# An antibody Fv against a DUF967 domain protein

The starting design is an antibody Fv whose heavy chain (HC) and light chain (LC) sit across an extended loop of a DUF967 domain protein from Leotiomyceta. All structures and binding outcomes here are computed predictions, not assay results.

Target: MSPKVYSARHQGSTSHDVATGPIPSPPTDLEAVKADGDSFTFDQFTVDDAWTLGNLLRQRLTQFAHEKPTLVSIALANSQQVVFQCAVGSGTAPDNEVWVARKRRTVLRFGCSTWLMHCKFKGDEEVFRAKYGMDAAMAAGYAIHGGAVPIRVRGVEGVVAVVVVSGLKQHEDHGVIVETVKGYWQEI

Starting design: VH: QVQLQESGPGLVKPSETLSVTCTVSGGSVSLRLYSWGWIRQPPGKGLEWIGSIDYSRKTNYNPSLKSRVTISVDTSKNQFSLKLSSVTAADTAVYYCARGFGFYSYSDSRKKHYTFYHWGQGTLVTVSS VL: DIQMTQSPSTLSASVGDSVTITCRASQSVDDALAWYQQKPGKAPKLLIYKADDLVSGVPSRFSGSGSGTEFTLTISSLQPDDFATYYCQQQWSYPYTFGQGTKLEIK

Backbone model:
């Protein structure tokens, strides 16, 4: 079955539709995750689209910033060029960037969200490492914690970009990406 | 920020249709992952869930009211509405609109549930001759 | 329909006390249970969902626990702002039924 394709919404409203309140949770069933919210295929994904997505995520995450600051990062898959990154709220640490890098590497290697990987292994990192033959040093470069999602483009094989959120609970880090894409882009 | 505002008739005669409209600002009634619900509270009594409609226009109604309830969405006005037919004095209540966000339960990861974070201030509708 | 029974119906306590309100479901609702606070003339305010997930901005003295058929809301070190009516709501299956409420009054 062809993937759902997302396109920038046509102007029909002048208001900015950034949600407030709790972040809707993603499913934990593997087939439900694969069917919706594991990855997003766009008709295009330019630097301007990355800017828009990054700013929408920043705005959505600001309401949590006093309790849990976060980091948003969007990088191209091919070159790993960062095209958007920001800290949301005071109190992030260099360790937040380590988590961003680990989550991004997982998406780039496995072609799926870190939330799907979490659900597949039920959060058991030892089973994950063993399945892929990783030693401790290799495994330290990956994460099966929600918050990183592949971006794909119709007609292009492979992952084009990776969007990462780090700093909330892992289901919230993943869920905010899903909510934001579905809230601002429309299926065609 | 998302705000919900009820507007209703105040007074409805028995046997007529009660109609309340919720106007949504700072957000869209078409947002995916959300549900739009109606809850009522008779004066001095507890809360009763009436029904909901999601972004795909699927409706769920309280069976105790099902034959009398219609919930609908008007995307052009960014509103959703409740109609309750054949009212009696028992339908006198404060009527709330609310937006529910989705989550999944632990034991059935395919079953989606909603809880209500954003509420309107409520509007009293009295059924009296 | 899943019936939700709260206890107690009324609870008197002093500032600084800790209190527990219970909610019992007639059948399992897994973890799909929310707690709301309501003050006179105001809409309900969501405190906790999914049994124990505290809403951002709600004070940490509020906590929830339970699964299946029995749930508790605990408020430690009561503040004047906490005197209100509390409702549980199951969100496992339609209709999403509420408990009858617990009024928390100042002693």
């Amino acid at each position: 079955m062809s993937p759902k394709v997302y396109s920038a919404r046509h102007q029909g409203s002048t208001s900015h539709d950034v949600a407030t309140g709790p972040i809707p949770s993603p499913p934990t069933d593997l087939e439900a995750v694969k069917a919706d919210g594991d990855s997003f295929t766009f008709d295009q994904f330019t630097v301007d689209d990355a800017w828009t997505l990054g700013n929408l995520l920043r705005q959505r995450l600001t309401q949590f910033a006093h309790e849990k600051p976060t980091l948003v990062s969007i990088a191209l898959a091919n070159s790993q060029q960062v095209v958007f990154q920001c800290a949301v709220g005071s109190g992030t640490a260099p360790d937040n960037e380590v988590w961003v890098a680990r989550k991004r590497r997982t998406v780039l290697r496995f072609g799926c969200s870190t939330w799907l990987m979490h659900c597949k292994f039920k959060g058991d990192e030892e089973v994950f490492r063993a399945k892929y033959g990783m030693d401790a040093a290799m495994a330290a470069g990956y994460a099966i914690h929600g918050g990183a999602v592949p971006i794909r483009v119709r007609g292009v094989e492979g992952v084009v970009a990776v969007v990462v959120v780090s700093g909330l609970k892992q289901h919230e880090d993943h869920g905010v990406i899903v909510e934001t894409v579905k809230g601002y882009w429309q299926e065609i | 920020q998302v705000q919900l505002q009820e507007s209703g008739p105040g007074l409805v005669k028995p046997s007529e249709t009660l109609s309340v409209t919720c106007t949504v600002s700072g957000g869209s009634v078409s947002l995916r992952l959300y549900s739009w619900g109606w809850i009522r509270q008779p004066p001095g009594k507890g809360l009763e869930w009436i029904g909901s409609i999601d972004y795909s226009r699927k409706t769920n109604y309280n069976p105790s009211l099902k034959s009398r309830v219609t919930i609908s969405v008007d995307t052009s006005k960014n509103q959703f509405s409740l109609k309750l037919s054949s009212v009696t004095a028992a339908d006198t209540a404060v009527y709330y609109c609310a937006r529910g966000f989705g989550f999944y339960s632990y034991s059935d990861s395919r079953k989606k549930h909603y809880t209500f974070y954003h509420w309107g201030q409520g509007t009293l509708v009295t059924v009296s001759s | 329909d899943i019936q939700m029974t709260q206890s107690p119906s009324t609870l008197s306590a002093s500032v600084g006390d800790s209190v527990t309100i219970t909610c019992r479901a007639s059948q399992s609702v897994d973890d799909a249970l929310a707690w709301y606070q309501q003050k006179p003339g105001k809409a309900p305010k969501l405190l906790i969902y999914k049994a124990d997930d505290l809403v951002s901005g709600v004070p940490s003295r509020f906590s929830g626990s339970g699964s299946g058929t029995e749930f508790t809301l605990t408020i430690s070190s009561l503040q004047p702002d906490d005197f209100a009516t509390y409702y549980c709501q199951q969100q496992w299956s339609y209709p999403y039924t509420f408990g009858q409420g617990t009024k928390l009054e100042i002693k």

Numbering is sequential along each chain. Residues marked HC or LC are the binder's, and unmarked ones are the target's.

HC CDR-H3 follows the proline-rich loop from Thr20 to Asp29. CDR-H1 touches Pro24 and the helix bearing Glu179 and Lys182. The LC reaches Pro22, Lys169 and the helical residues Phe64 and Glu67. Each candidate is built from the running best and compared with it.

## The proline-rich loop and its flanks

Candidate 1 puts lysine in place of HC Arg99, which hydrogen-bonds to the Thr20 backbone, and leucine in place of HC Phe101, which rests on Pro22 and Pro24. Glutamine replaces LC Ser56, a partner of Phe64 and Glu67. Predicted affinity falls sharply, and no reliable pose emerges. Aromatic faces stack well on prolines, so the lost ring may contribute.

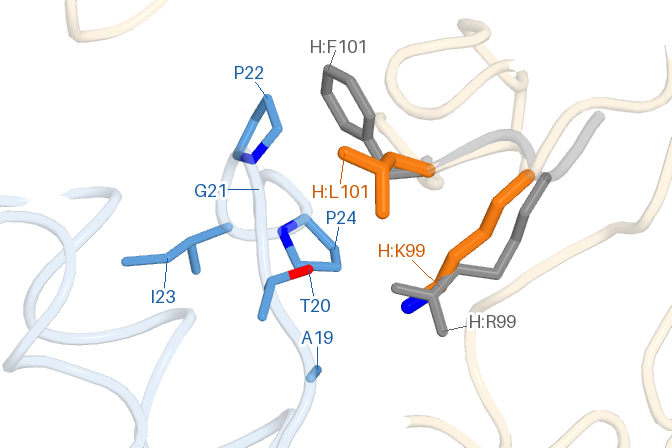
HC Phe101 to leucine and HC Arg99 to lysine near Thr20, Pro22 and Pro24, with old side chains gray, new ones orange and target residues blue. In every panel, a dashed line is a polar contact in that particular model; the description keeps to bonds found in a majority of the models.

Candidate 2 has alanine in place of HC Gly27, which grazes Asp17, leucine for HC Arg110, salt-bridged to Asp29, and threonine for HC His118, hydrogen-bonded to Thr20. These swaps make it bind much worse in the model, with no dependable placement. Leucine cannot pair with a carboxylate, and threonine may be too short to reach Thr20.

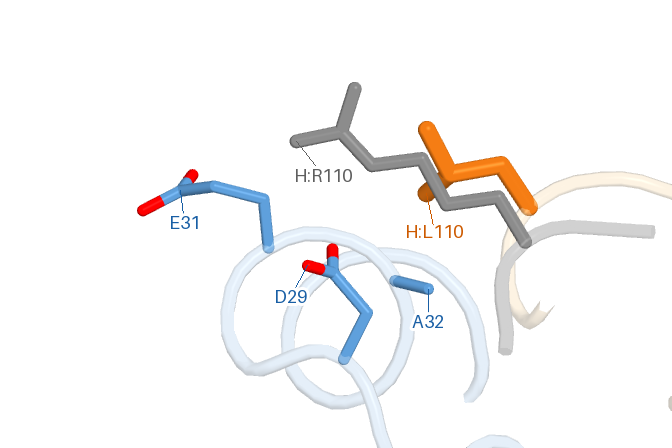
HC Arg110 to leucine beside Asp29, Glu31 and Ala32.

Candidate 3 takes tyrosine in place of HC Phe101 and serine in place of LC Tyr49, a framework residue lying against Pro22. The predicted verdict is a severely impaired binder, without a settled pose. Serine removes a ring from Pro22, while the added hydroxyl may fit poorly among the prolines.

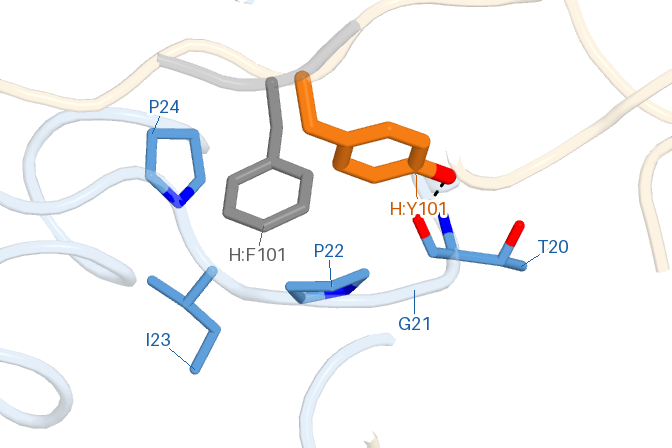
HC Phe101 to tyrosine beside Pro22 and Pro24.

Candidate 4 puts arginine in place of HC Tyr34, which touches Pro24 and hydrogen-bonds to Glu179. Isoleucine replaces HC Ser109, which contacts Thr28 and the Asp29 backbone, and glycine replaces HC Arg110, the partner of Asp29. The model says this likely diminishes binding greatly, and it cannot place the Fv reliably. Losing both the ring and the charge pair is a plausible cause.

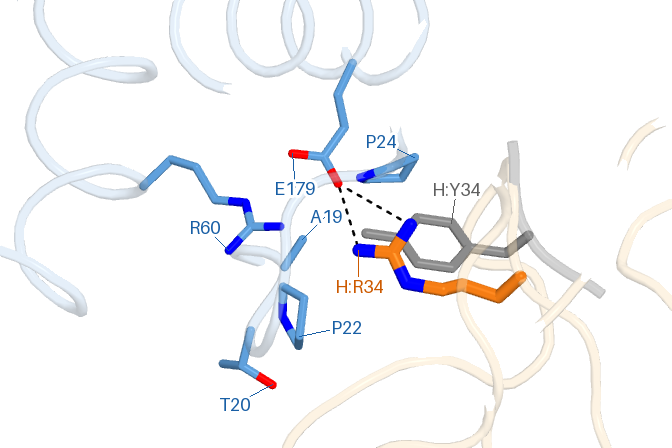
HC Tyr34 to arginine near Pro24, Arg60 and Glu179.

## CDR-H1 and the neighboring CDR-H3 backbone

Candidate 5 has serine in place of HC Gly27, phenylalanine for HC Tyr34, and tyrosine for LC Asp53, which forms a salt bridge with Lys169. Computed affinity drops steeply and the pose is uncertain. The groups that bonded to Glu179 and Lys169 are gone, and either may matter.

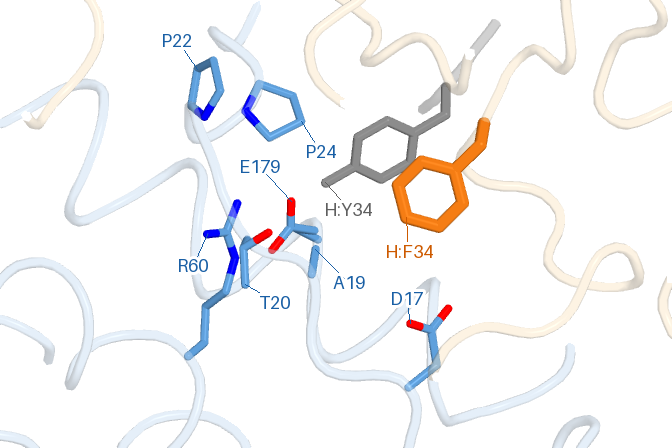
HC Tyr34 to phenylalanine near Pro24, Arg60 and Glu179.

Candidate 6 puts lysine in place of HC Arg32, which lies against Lys182 and pairs with Glu187. Tyrosine replaces LC Trp92, a CDR-L3 residue without steady target contact. The pair makes the Fv bind better in the prediction, and both swaps enter the running best. HC Lys32 still touches Lys182 but loses the salt bridge, and LC Tyr92 makes no lasting contact, so these contacts do not explain the gain.

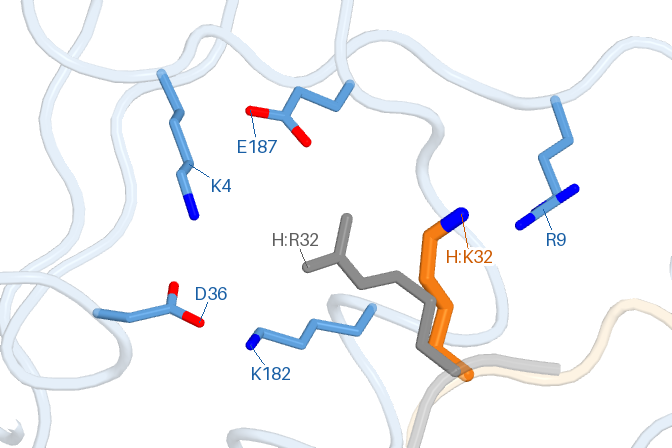
HC Arg32 to lysine near Lys182 and Glu187.

Candidate 7 tries tryptophan in place of HC Lys32, tyrosine for HC Phe101, and leucine for HC Tyr34, which now touches Ala19, Pro24 and Glu179 and hydrogen-bonds to Arg60 and Glu179. The computed verdict is a much weaker binder with no trustworthy pose. Like arginine and phenylalanine, leucine lacks the combination of ring and hydroxyl that seems to suit this site.

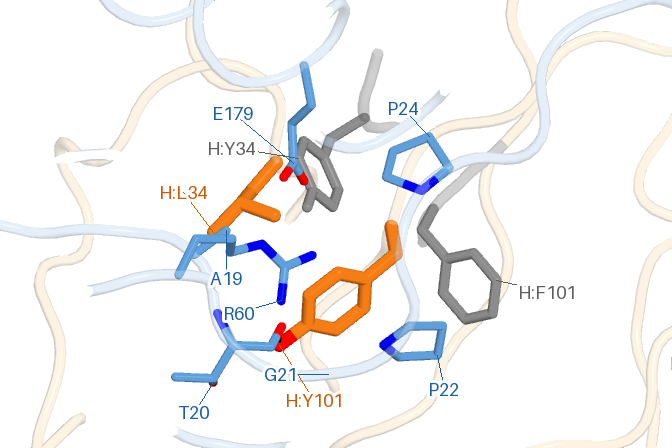
HC Phe101 to tyrosine and HC Tyr34 to leucine near Pro22, Pro24, Arg60 and Glu179.

Candidate 8 has aspartate in place of HC Leu31, which brushes Ala19 and Gly183. Methionine replaces HC Gly102, whose backbone bonds to that of Ser25, and serine replaces HC Phe103, which grazes Ser25. Modelled binding likely suffers heavily, and no clear pose remains. A side chain may obstruct the close backbone approach that glycine permits.

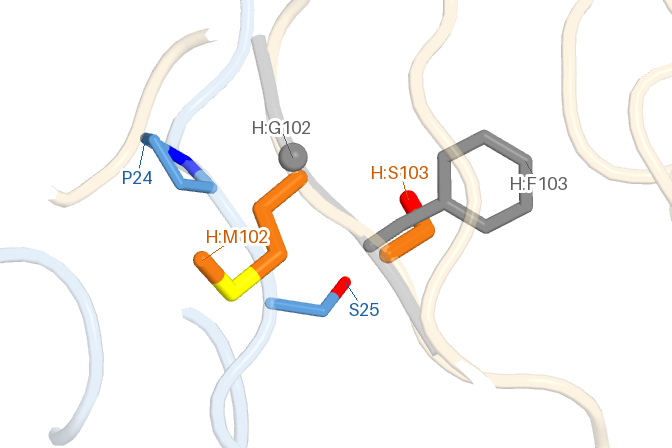
HC Gly102 to methionine and HC Phe103 to serine beside Pro24 and Ser25.

Candidate 9 puts glycine in place of both HC Lys32 and HC Phe101, and tyrosine in place of HC Phe103. Predicted affinity falls far, with the placement unresolved. The glycines remove the side chains that covered Lys182, Pro22 and Pro24, and may also loosen the binder's loops.

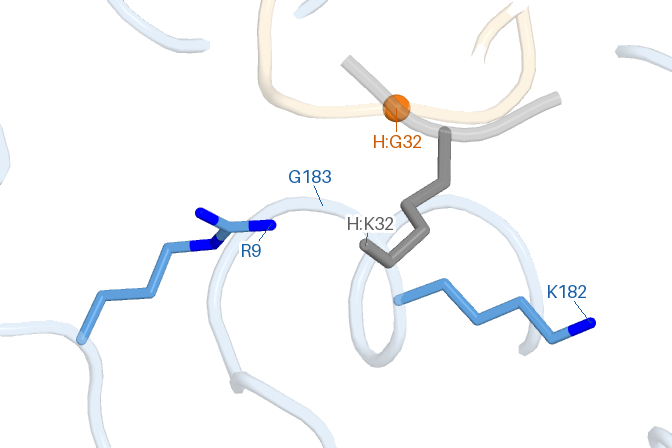
HC Lys32 to glycine, laid onto the earlier pose near Arg9, Lys182 and Gly183.

Candidate 10 again has glycine in place of HC Lys32, with threonine for the noncontacting HC Ser35 and proline for HC Gly102. It is expected to bind far worse and has no reliable pose. Proline restricts the backbone and lacks an amide hydrogen, which could upset the pairing with Ser25.

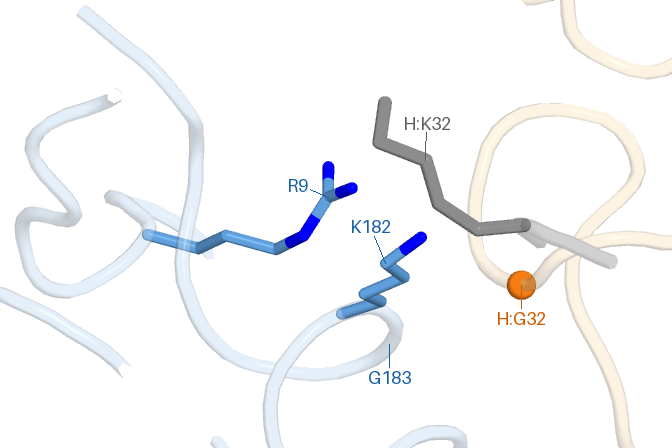
HC Lys32 to glycine, overlaid on the earlier pose beside Arg9, Lys182 and Gly183.

Candidate 11 takes alanine in place of HC Gly102 and tryptophan in place of HC Tyr117, which covers Gly21 and Pro22. The predicted verdict is a badly impaired binder that the model cannot position with confidence. Even a methyl group may be too much opposite Ser25, though the larger ring could equally be responsible.

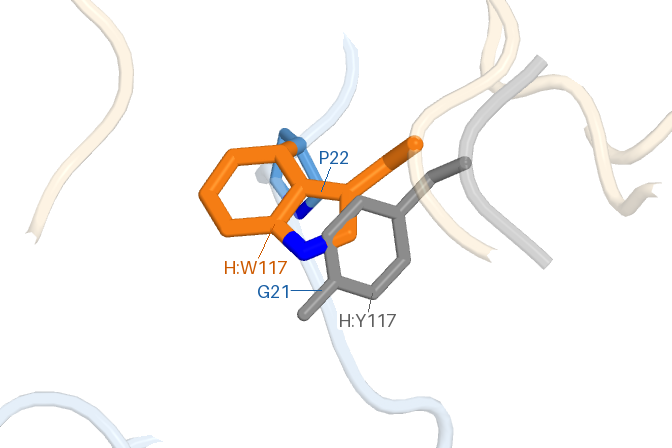
HC Tyr117 to tryptophan beside Gly21 and Pro22.

## The rim and the ends of CDR-H3

Candidate 12 puts serine in place of HC Gly27, now grazing His16, and tyrosine in place of HC Ser30, which has no steady contact. The model says binding likely weakens greatly. HC Ser27 makes no lasting contact, while HC Tyr30 reaches Arg9 and LC Val55 meets Pro22. However, HC Lys32 leaves Lys182, and HC Leu33 and HC Tyr34 leave Pro24. CDR-H1 appears to trade central packing for a peripheral contact.

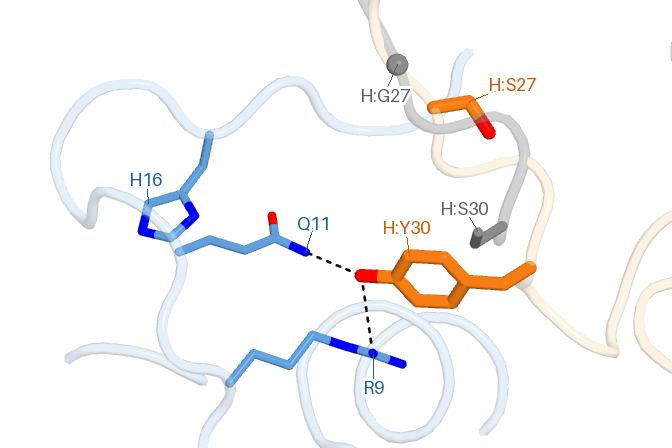
HC Ser30 to tyrosine and HC Gly27 to serine near Arg9, Gln11 and His16.

Candidate 13 has lysine in place of HC Ser30, tryptophan for LC Tyr49 at Pro22, and glutamate for LC Asp53 at Lys169. Predicted affinity falls. Both LC contacts survive and HC Lys30 skims Gln11, but CDR-H1 again loses its packing on Lys182 and Pro24. The shared loss suggests that a larger residue at HC position 30 displaces this loop.

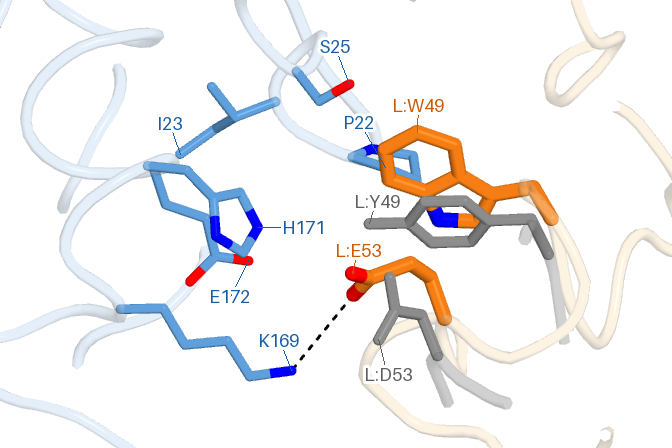
LC Tyr49 to tryptophan and LC Asp53 to glutamate near Pro22 and Lys169.

Candidate 14 puts alanine in place of HC Gly27, near His16, and glycine in place of HC Arg99, bonded to the Thr20 backbone. These swaps make modelled binding much worse and leave the pose undetermined. Given the earlier lysine variant, arginine's long reach and guanidinium group may both matter.

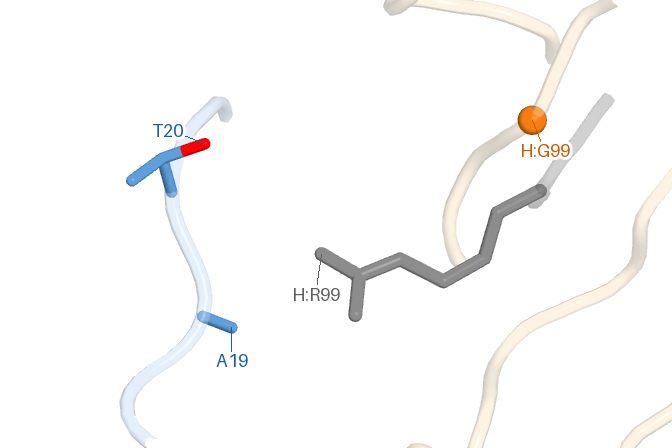
HC Arg99 to glycine beside Ala19 and Thr20.

Candidate 15 has glycine in place of HC Arg57 in CDR-H2, with serine for HC Tyr106 and lysine for HC His113 in CDR-H3. None of the old residues steadily touches the target. The predicted verdict is an improved binder, and all three swaps join the running best. The new residues make no steady contact either, and HC Tyr34 stops packing on Glu179 while keeping its hydrogen bond. Contacts do not explain the gain, which might reflect loop conformation.

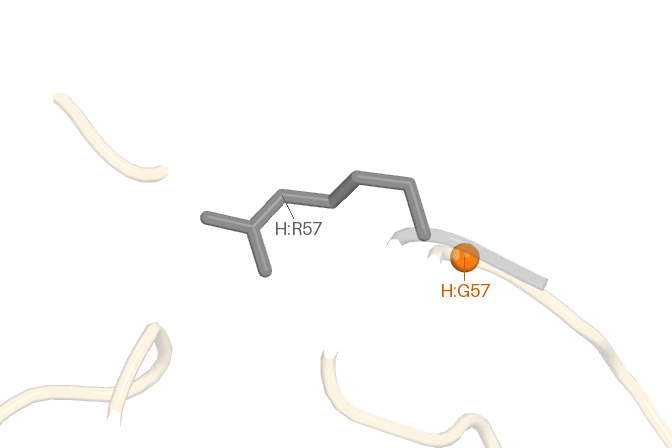
HC Arg57 to glycine, with no target residue close enough to draw.

Candidate 16 puts valine in place of HC Leu31, near Ala19 and Gly183. Threonine replaces both HC Tyr104, which lies along Ser25, Pro26 and Pro27, and HC Ser109, which touches Thr28 and Asp29. Computed binding likely diminishes steeply. HC Val31 and HC Leu33 gain packing on Lys182, LC Val55 meets Pro22, and HC Lys112 pairs with Asp36. Yet both threonines only graze the loop, and LC Ser56 loses its bond to Glu67. The new contacts apparently cannot compensate for the looser fit along the loop.

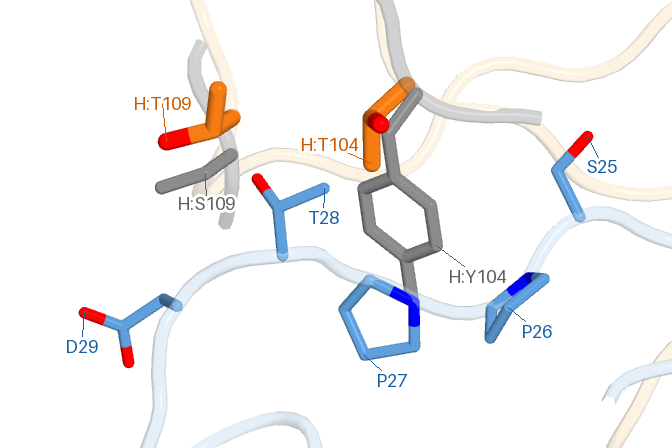
HC Ser109 and HC Tyr104, each changed to threonine, along Ser25 to Asp29.

Candidate 17 has lysine in place of both HC Leu31, beside Ala19 and Gly183, and LC Tyr49, against Pro22. Predicted affinity falls sharply, with no dependable pose. Both swaps bring charge to largely nonpolar contacts, and Pro22 loses an aromatic partner, as it did with serine.

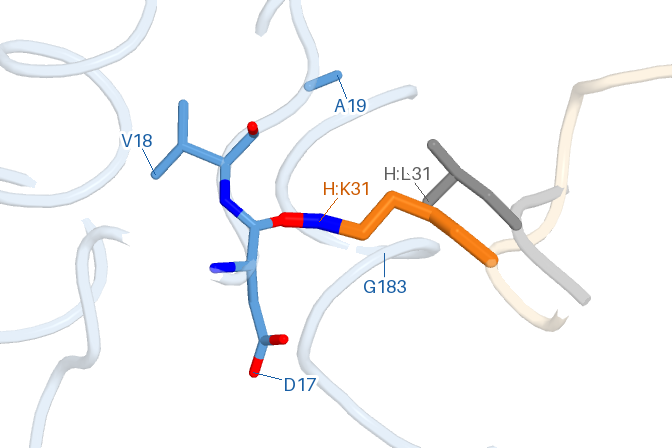
HC Leu31 to lysine near Asp17, Val18, Ala19 and Gly183.

## The complete interface

Candidate 15 is the overall best. It carries HC Lys32, HC Gly57, HC Ser106, HC Lys113 and LC Tyr92, has a confidently modelled interface, and is predicted to bind far better than the start.

Final design: VH: QVQLQESGPGLVKPSETLSVTCTVSGGSVSLKLYSWGWIRQPPGKGLEWIGSIDYSGKTNYNPSLKSRVTISVDTSKNQFSLKLSSVTAADTAVYYCARGFGFYSSSDSRKKKYTFYHWGQGTLVTVSS VL: DIQMTQSPSTLSASVGDSVTITCRASQSVDDALAWYQQKPGKAPKLLIYKADDLVSGVPSRFSGSGSGTEFTLTISSLQPDDFATYYCQQQYSYPYTFGQGTKLEIK

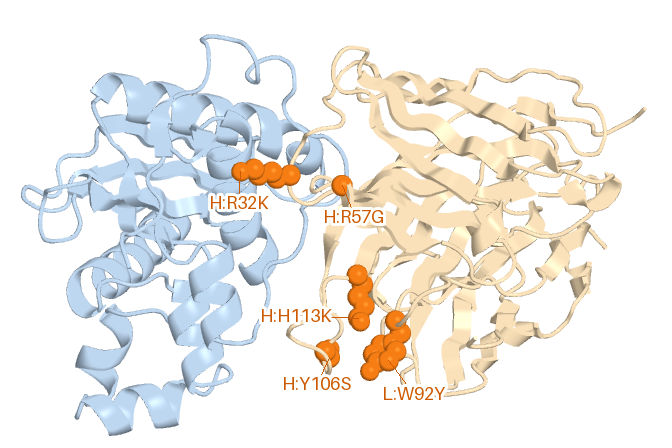
The final complex, with the target pale blue, the binder pale orange and side chains that differ from the start as orange spheres.

Because every candidate combines swaps, preferences at single positions remain inferences. The predictions favor covering the proline-rich loop with rings, namely HC Phe101, HC Tyr104, HC Tyr117 and LC Tyr49, supported by the aliphatic HC Leu33. HC Tyr34 supplies both a ring for Pro24 and a hydroxyl for Arg60 and Glu179.

They also favor glycine at HC position 102 for backbone pairing with Ser25, and a small serine at HC position 109. HC Arg99 and HC His118 hydrogen-bond to Thr20, while LC Ser56 and the LC Gly57 backbone hold Glu67. Complementary charges belong at HC Arg110, facing Asp29, and LC Asp53, facing Lys169.

The predictions argue against removing those rings or charges, adding a side chain at HC position 102, or enlarging HC positions 27 and 30. The favorable swaps lie at the edge of the interface or outside it, and they leave its core residues in place.